A nanobody against the toxin RelE

The starting design is a nanobody that sits across a helix and a β-strand of its target, the addiction module toxin RelE from Bacteroidota. The structures are models, and every binding outcome is a prediction drawn from them rather than a measurement.

Target sequence: MSYKIETIPVFDKQVKKLSKKHTSFKDDLTELALSLNEVPTQGIPLGNDCYKIRMAITSKGKGKSKGARLITHIYFSGEIIYMLYVFDKSEIENISPKKIKELLSYISR

Starting nanobody: QVQLVESGGGLVQAGGSLRLSCGASGTSASIDYFGWYRQASGKQRELVASILLSGRTNYADSVKGRFTISRDNAKNTVYLQMNSLKPEDTAVYYCKAAIFSRGVYEPYWGQGTQVTVSS

The predicted pose of the binder on its target:
Amino acid sequence: MSYKIETIPVFDKQVKKLSKKHTSFKDDLTELALSLNEVPTQGIPLGNDCYKIRMAITSKGKGKSKGARLITHIYFSGEIIYMLYVFDKSEIENISPKKIKELLSYISR
Amino acid sequence: QVQLVESGGGLVQAGGSLRLSCGASGTSASIDYFGWYRQASGKQRELVASILLSGRTNYADSVKGRFTISRDNAKNTVYLQMNSLKPEDTAVYYCKAAIFSRGVYEPYWGQGTQVTVSS
């Protein structure tokens, strides 16, 4: 059973920003989304059914450790993966628990 | 509602060629992903080839060098050129499309087209 993937406006803004910077970014994100559709729980758990997933930015040529980080929230009973945030590791070291709670507040359920 | 219609299947002798087409209708959005999948009788559906909006492609090892995926973004259509066909290529071929639009990722499937390769 495939999980539905949804985003929030904050995530969409970040995708637009990173896609302008990195020519491969939309392709890289699309490939990860297809992977999540089949395997919804990936990455390091952050609490509140949120996960942090490493993603390569292929046009950077640096691999996953120096690429992007994707923050997901999994709504298991509804079989939905929310893509909450994405950032370039080189610009932001990590994301705070306070920011995660803020991002979760955009989910309507 | 997005609809996918496959065409170009049929019966062909081993060593022959077919070209499959799949058109997407019911959307003005760009299709972020097209994939061709196949399912032989009694087997699991498997990825044959895929192509992203940028043109990035991926192929199953069993078809590399024989099959070519391409797309026409203006027509929202994906193609699979199948050369040097073998009996083991016999299957129902399915088109998959995925759209990342309006905060939703939505996959869509065609109904399939039969390809039969006789020896």

Numbering runs sequentially along each chain, without an antibody scheme. The binder's CDR2 faces an acidic stretch of the helix: L52 rests on target D27 and E31, S54 hydrogen-bonds to D27, and R56 forms salt bridges with D27, D28 and E31. From CDR1, Y33 touches target L34, farther along that helix. CDR3 lies beside the strand, with G103 and Y105 bonded backbone to backbone with target T7 and I5, respectively. Binder F100 also leans on T7, while Y105 packs against target I5, L34 and N37.

1. If you make Y33S in this binder, predicted binding stays about where it was. Serine still touches target L34, and the surroundings readjust: binder K96 reaches target N37 and E38, for example, while binder R56 loses its salt bridge to D27. The ring seems dispensable in this setting, perhaps because such shifts compensate. The starting design stays.

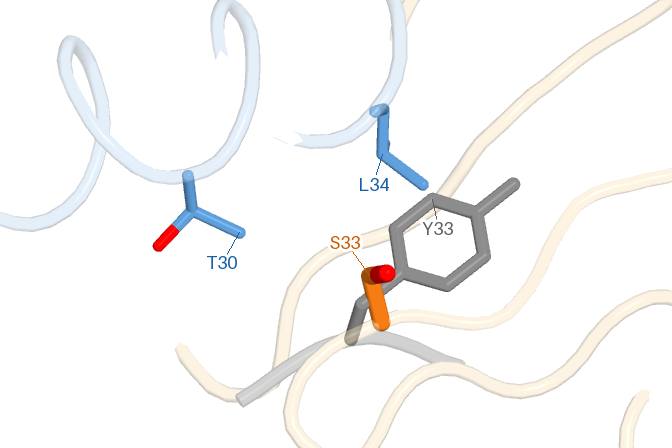
Y33S beside target T30 and L34, with the old side chain gray, the new one orange and target residues blue. These views use one predicted model apiece and draw its polar contacts as dashes; only those that persist from model to model count as bonds in the text.

2. The variant with S54L and Y105W has higher predicted affinity than the starting design. Binder L54 packs against target S24 and D27, and the backbone at binder positions 53 and 54 now hydrogen-bonds to D27. W105 keeps the strand pairing and spreads its larger ring onto target T30 and A33, as well as I5 and L34. Both mutations plausibly bury more surface, though their shares cannot be separated. Both are carried forward.

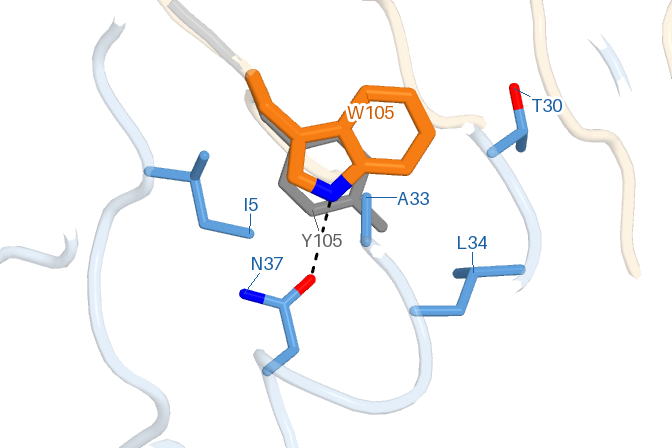
Y105W with target I5, T30, A33, L34 and N37.

3. The L52G mutation reduces predicted affinity. Leucine lay against target D27 and E31, whereas glycine only grazes D27. Even acidic residues offer methylene groups to pack against, and leaving them uncovered probably costs more than is recovered by new contacts, such as a hydrogen bond from binder N58 to E31. Leucine stays.

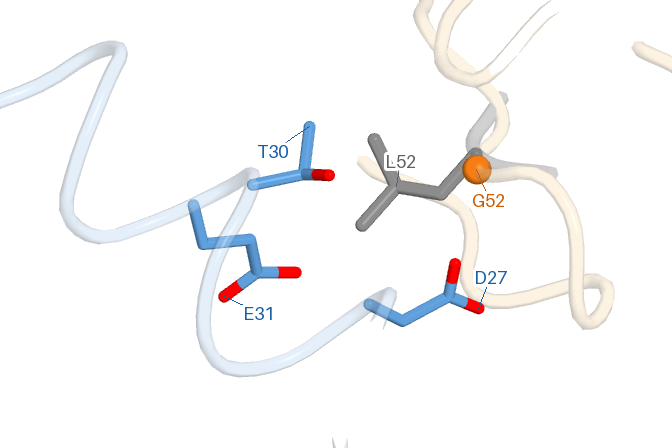
L52G with target D27, T30 and E31.

4. The modelled grip of the variant with S28T and G103S neither tightens nor loosens appreciably. Binder position 28 makes no lasting contact with RelE as either residue. S103 preserves the backbone bond to target T7, packs against that residue and adds hydrogen bonds to T7 and D12. The extra contacts bring no evident gain, and the pair is not kept.

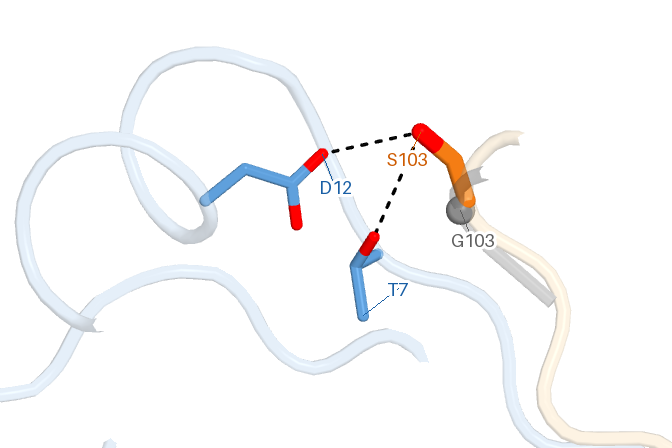
G103S with target T7 and D12.

5. With G103S alone, the binder is predicted to hold the target about as firmly as the best design so far. The same contacts with target T7 and D12 appear, so S28T was probably not masking a benefit. A hydroxyl must give up bonds to water to make new ones, which may leave little net gain. Glycine is retained.

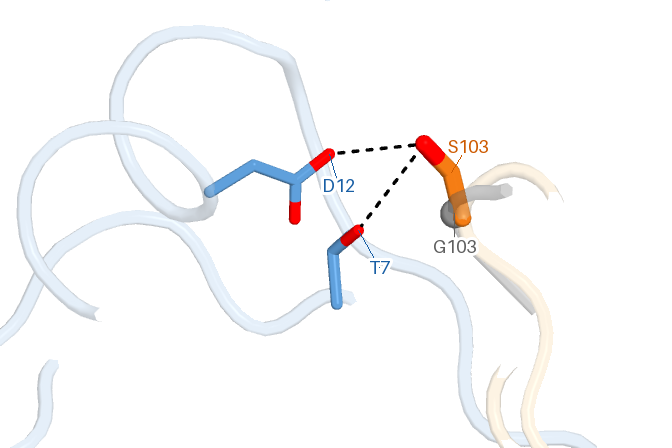
The G103S mutation beside target T7 and D12.

6. Make P107D, and predicted binding goes up. Neither proline nor aspartate at this CDR3 position has a steady contact with the target, so the contacts do not explain the result. Replacing proline frees the backbone and aspartate adds a negative charge, but a role for either is conjecture. P107D is carried forward.

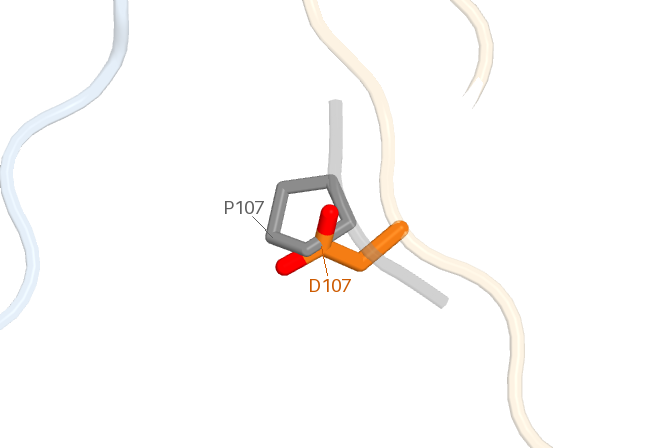
P107D, with no target residue close enough to be drawn.

7. The variant with L52Q and L54F falls far below the best design so far in predicted affinity. Q52 still touches target D27 and adds T30, while F54 keeps its backbone bond to D27 but trades target S24 for K26. A polar amide may be a poor substitute for leucine, or the rigid ring may fit badly against the helix. This trial cannot apportion the loss, and both leucines stay.

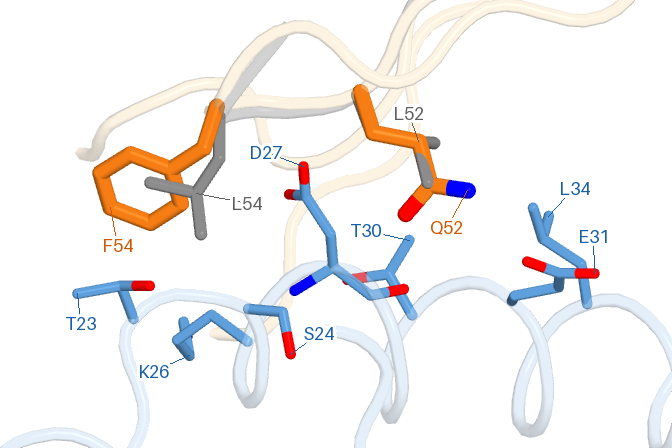
L52Q and L54F with target T23, S24, K26, D27, T30, E31 and L34.

8. The R56H mutation lowers the computed affinity. In the best design so far, arginine lies along target D27, D28 and E31, forms salt bridges with D28 and E31, and hydrogen-bonds to T58. Histidine manages only a hydrogen bond to E31. Being shorter and mostly uncharged, it probably lacks both the reach and the charge that suit this acidic patch. Arginine stays.

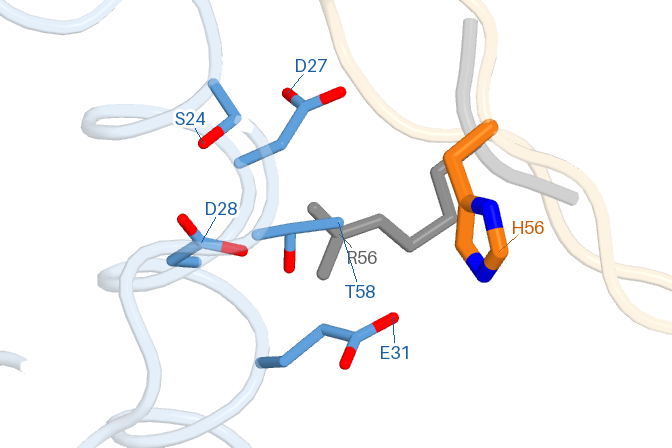
R56H with target S24, D27, D28, E31 and T58.

9. The predicted grip of the A98L variant tightens. Alanine had no steady contact, but leucine reaches target L34, a natural hydrophobic partner. Binder W105 also gains target L29 and M83, and binder D107 touches target M1, although R56 loses a backbone bond to the target's D27. The gain likely comes from filling space beside L34 and seating the tryptophan more snugly. A98L is kept.

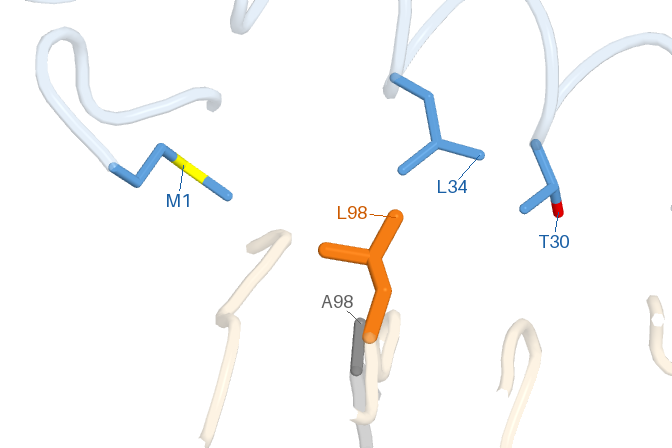
A98L with target M1, T30 and L34.

10. With Y33L, the binder is expected to hold the target less firmly. Leucine touches target L34 just as tyrosine did, and the only contact lost is between binder D107 and target M1, which explains little. Serine was tolerated here in the starting design, so a simple need for a ring does not fit. Leucine's branched shape or the changed surroundings, now including binder L98, may matter. Tyrosine stays.

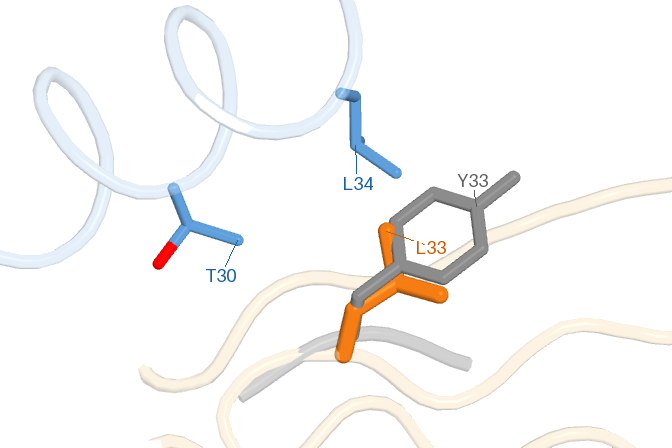
Y33L with target T30 and L34.

11. If you make L52G and R56K together, predicted binding goes down. Glycine again gives up the packing on target D27 and E31. Lysine lies against those residues but, despite its positive charge, does not reproduce arginine's salt bridges to D28 and E31. Since L52G was unfavorable alone, lysine's own cost remains uncertain. Neither mutation is kept.

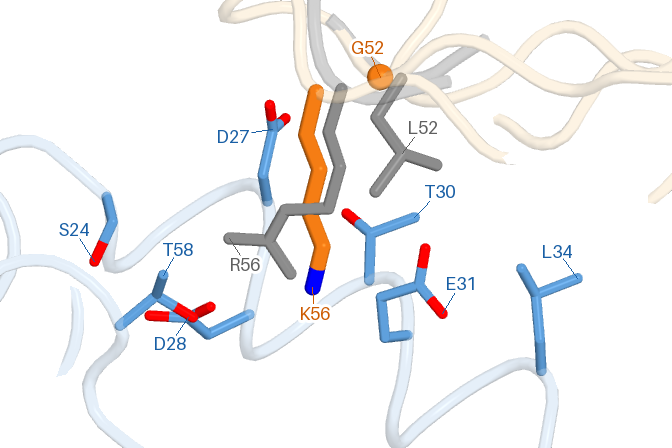
L52G and R56K with target S24, D27, D28, T30, E31, L34 and T58.

12. The variant with Y33I and L52I has lower modelled affinity than the best design so far. I33 touches target T30 and L34, while I52 keeps D27 but loses E31. Binder L53 and L54 also lose their backbone bonds to D27, and L54 leaves target S24. Isoleucine branches close to the backbone and may disturb how CDR2 sits, though either mutation could be responsible. Both are dropped.

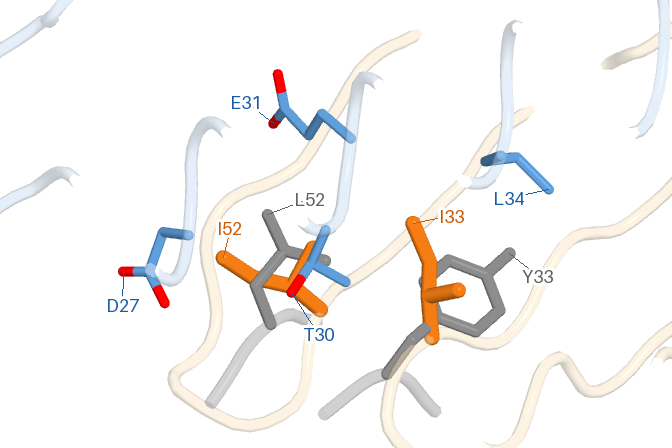
Y33I and L52I with target D27, T30, E31 and L34.

13. Combining D32S with W105Y reduces predicted affinity. Binder position 32 only brushes target T30 before and after. Tyrosine at 105 retains the backbone bond to target I5 and the packing on I5 and A33, but loses L29, T30 and M83. The smaller ring is the likelier cause, although D32S is not tested alone. The best design so far is unchanged.

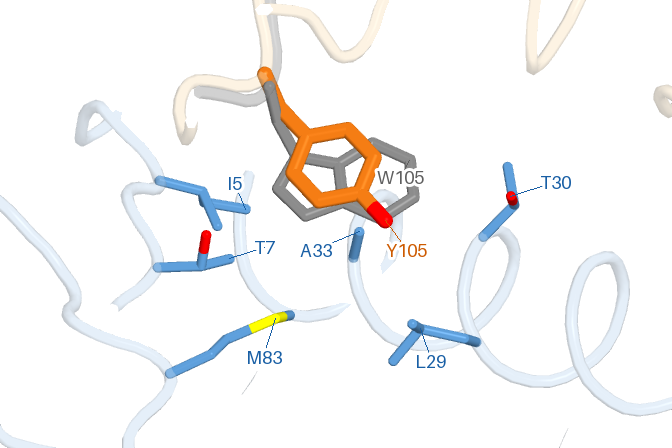
W105Y with target I5, T7, L29, T30, A33 and M83.

14. The computed grip of the variant with D32N and G103S tightens. N32 settles against target T30, which aspartate only brushed, and S103 again hydrogen-bonds to target T7 and D12. Binder D107 loses its contact with target M1. Removing a negative charge near an acidic helix is a plausible benefit, especially as G103S alone was neutral. That was on an earlier design, however, so the pair may act together. Both are carried forward.

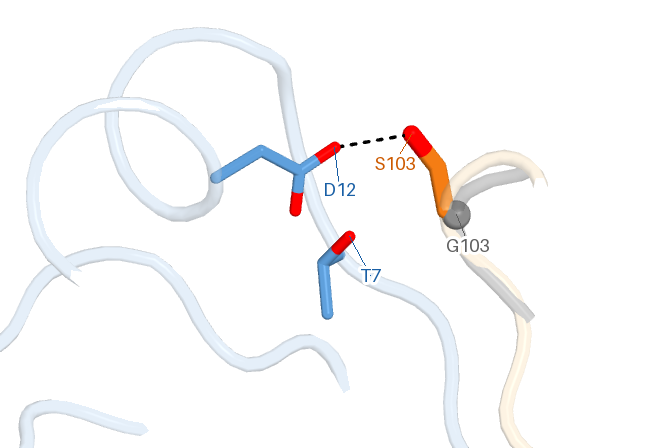
G103S shown against target T7 and D12.

15. With L54S and S103E, the binder is predicted to hold the target less firmly. S54 hydrogen-bonds to target D27 but gives up leucine's packing on S24 and D27, and binder R56 loses packing too. E103 keeps the backbone bond to target T7 and touches P9, but puts a negative charge beside target D12, where serine had a hydrogen bond. Lost packing and repulsion could each contribute. Neither mutation is kept.

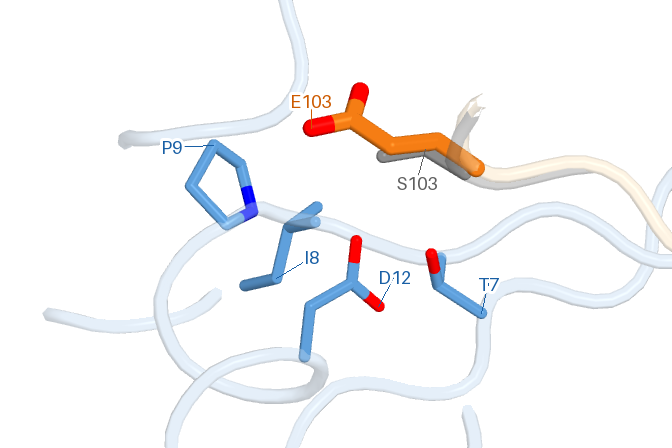
S103E with target T7, I8, P9 and D12.

16. Make L52M, and predicted binding stays roughly level. Methionine covers target D27 and E31 as leucine did and also reaches T30, while binder R56 stops packing against E31. A flexible hydrophobic side chain of similar size seems able to do the same job, without a clear advantage. Leucine stays.

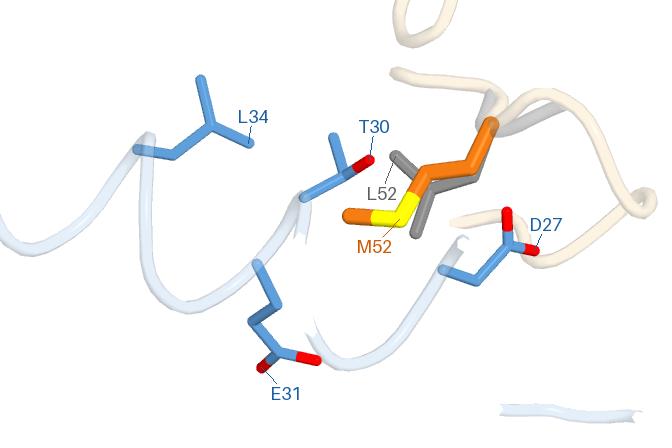
L52M with target D27, T30, E31 and L34.

The best design overall comes from trial 14. It carries D32N, S54L, A98L, G103S, Y105W and P107D, and is predicted to bind far better than the starting nanobody, with a confidently modelled interface.

Final nanobody: QVQLVESGGGLVQAGGSLRLSCGASGTSASINYFGWYRQASGKQRELVASILLLGRTNYADSVKGRFTISRDNAKNTVYLQMNSLKPEDTAVYYCKALIFSRSVWEDYWGQGTQVTVSS

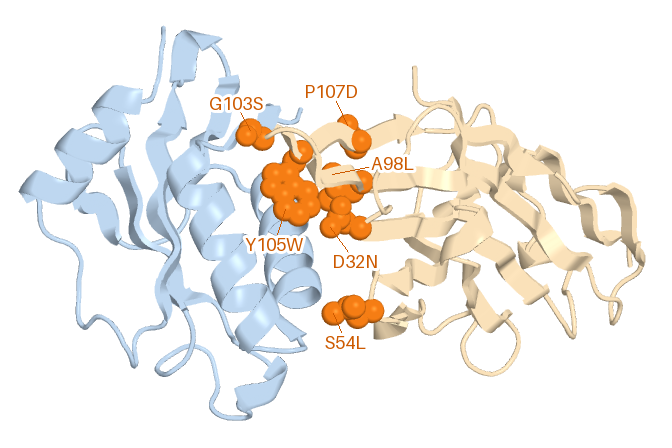
The whole final complex, with the target pale blue, the binder pale orange and side chains that differ from the start as orange spheres.

At the acidic stretch of RelE's helix, the predictions favor hydrophobic packing combined with a long, positively charged side chain. That means leucine or methionine at binder position 52, leucine at 54, and arginine at 56 to reach target D28 and E31, with the CDR2 backbone bonded to D27. In CDR3, they favor backbone pairing with target I5 and T7, a tryptophan at 105 spanning strand and helix, and a leucine at 98 against target L34. Asparagine at binder position 32 and serine at 103 are supported as a pair, and aspartate at 107 helps for reasons the contacts do not reveal.

The predictions argue directly against glycine at binder position 52, histidine at 56 and leucine at 33. With less certainty, because these mutations came in pairs, they also disfavor glutamine or isoleucine at 52, isoleucine at 33, serine or phenylalanine at 54, a smaller ring at 105, and an acidic residue at 103 facing the target's D12.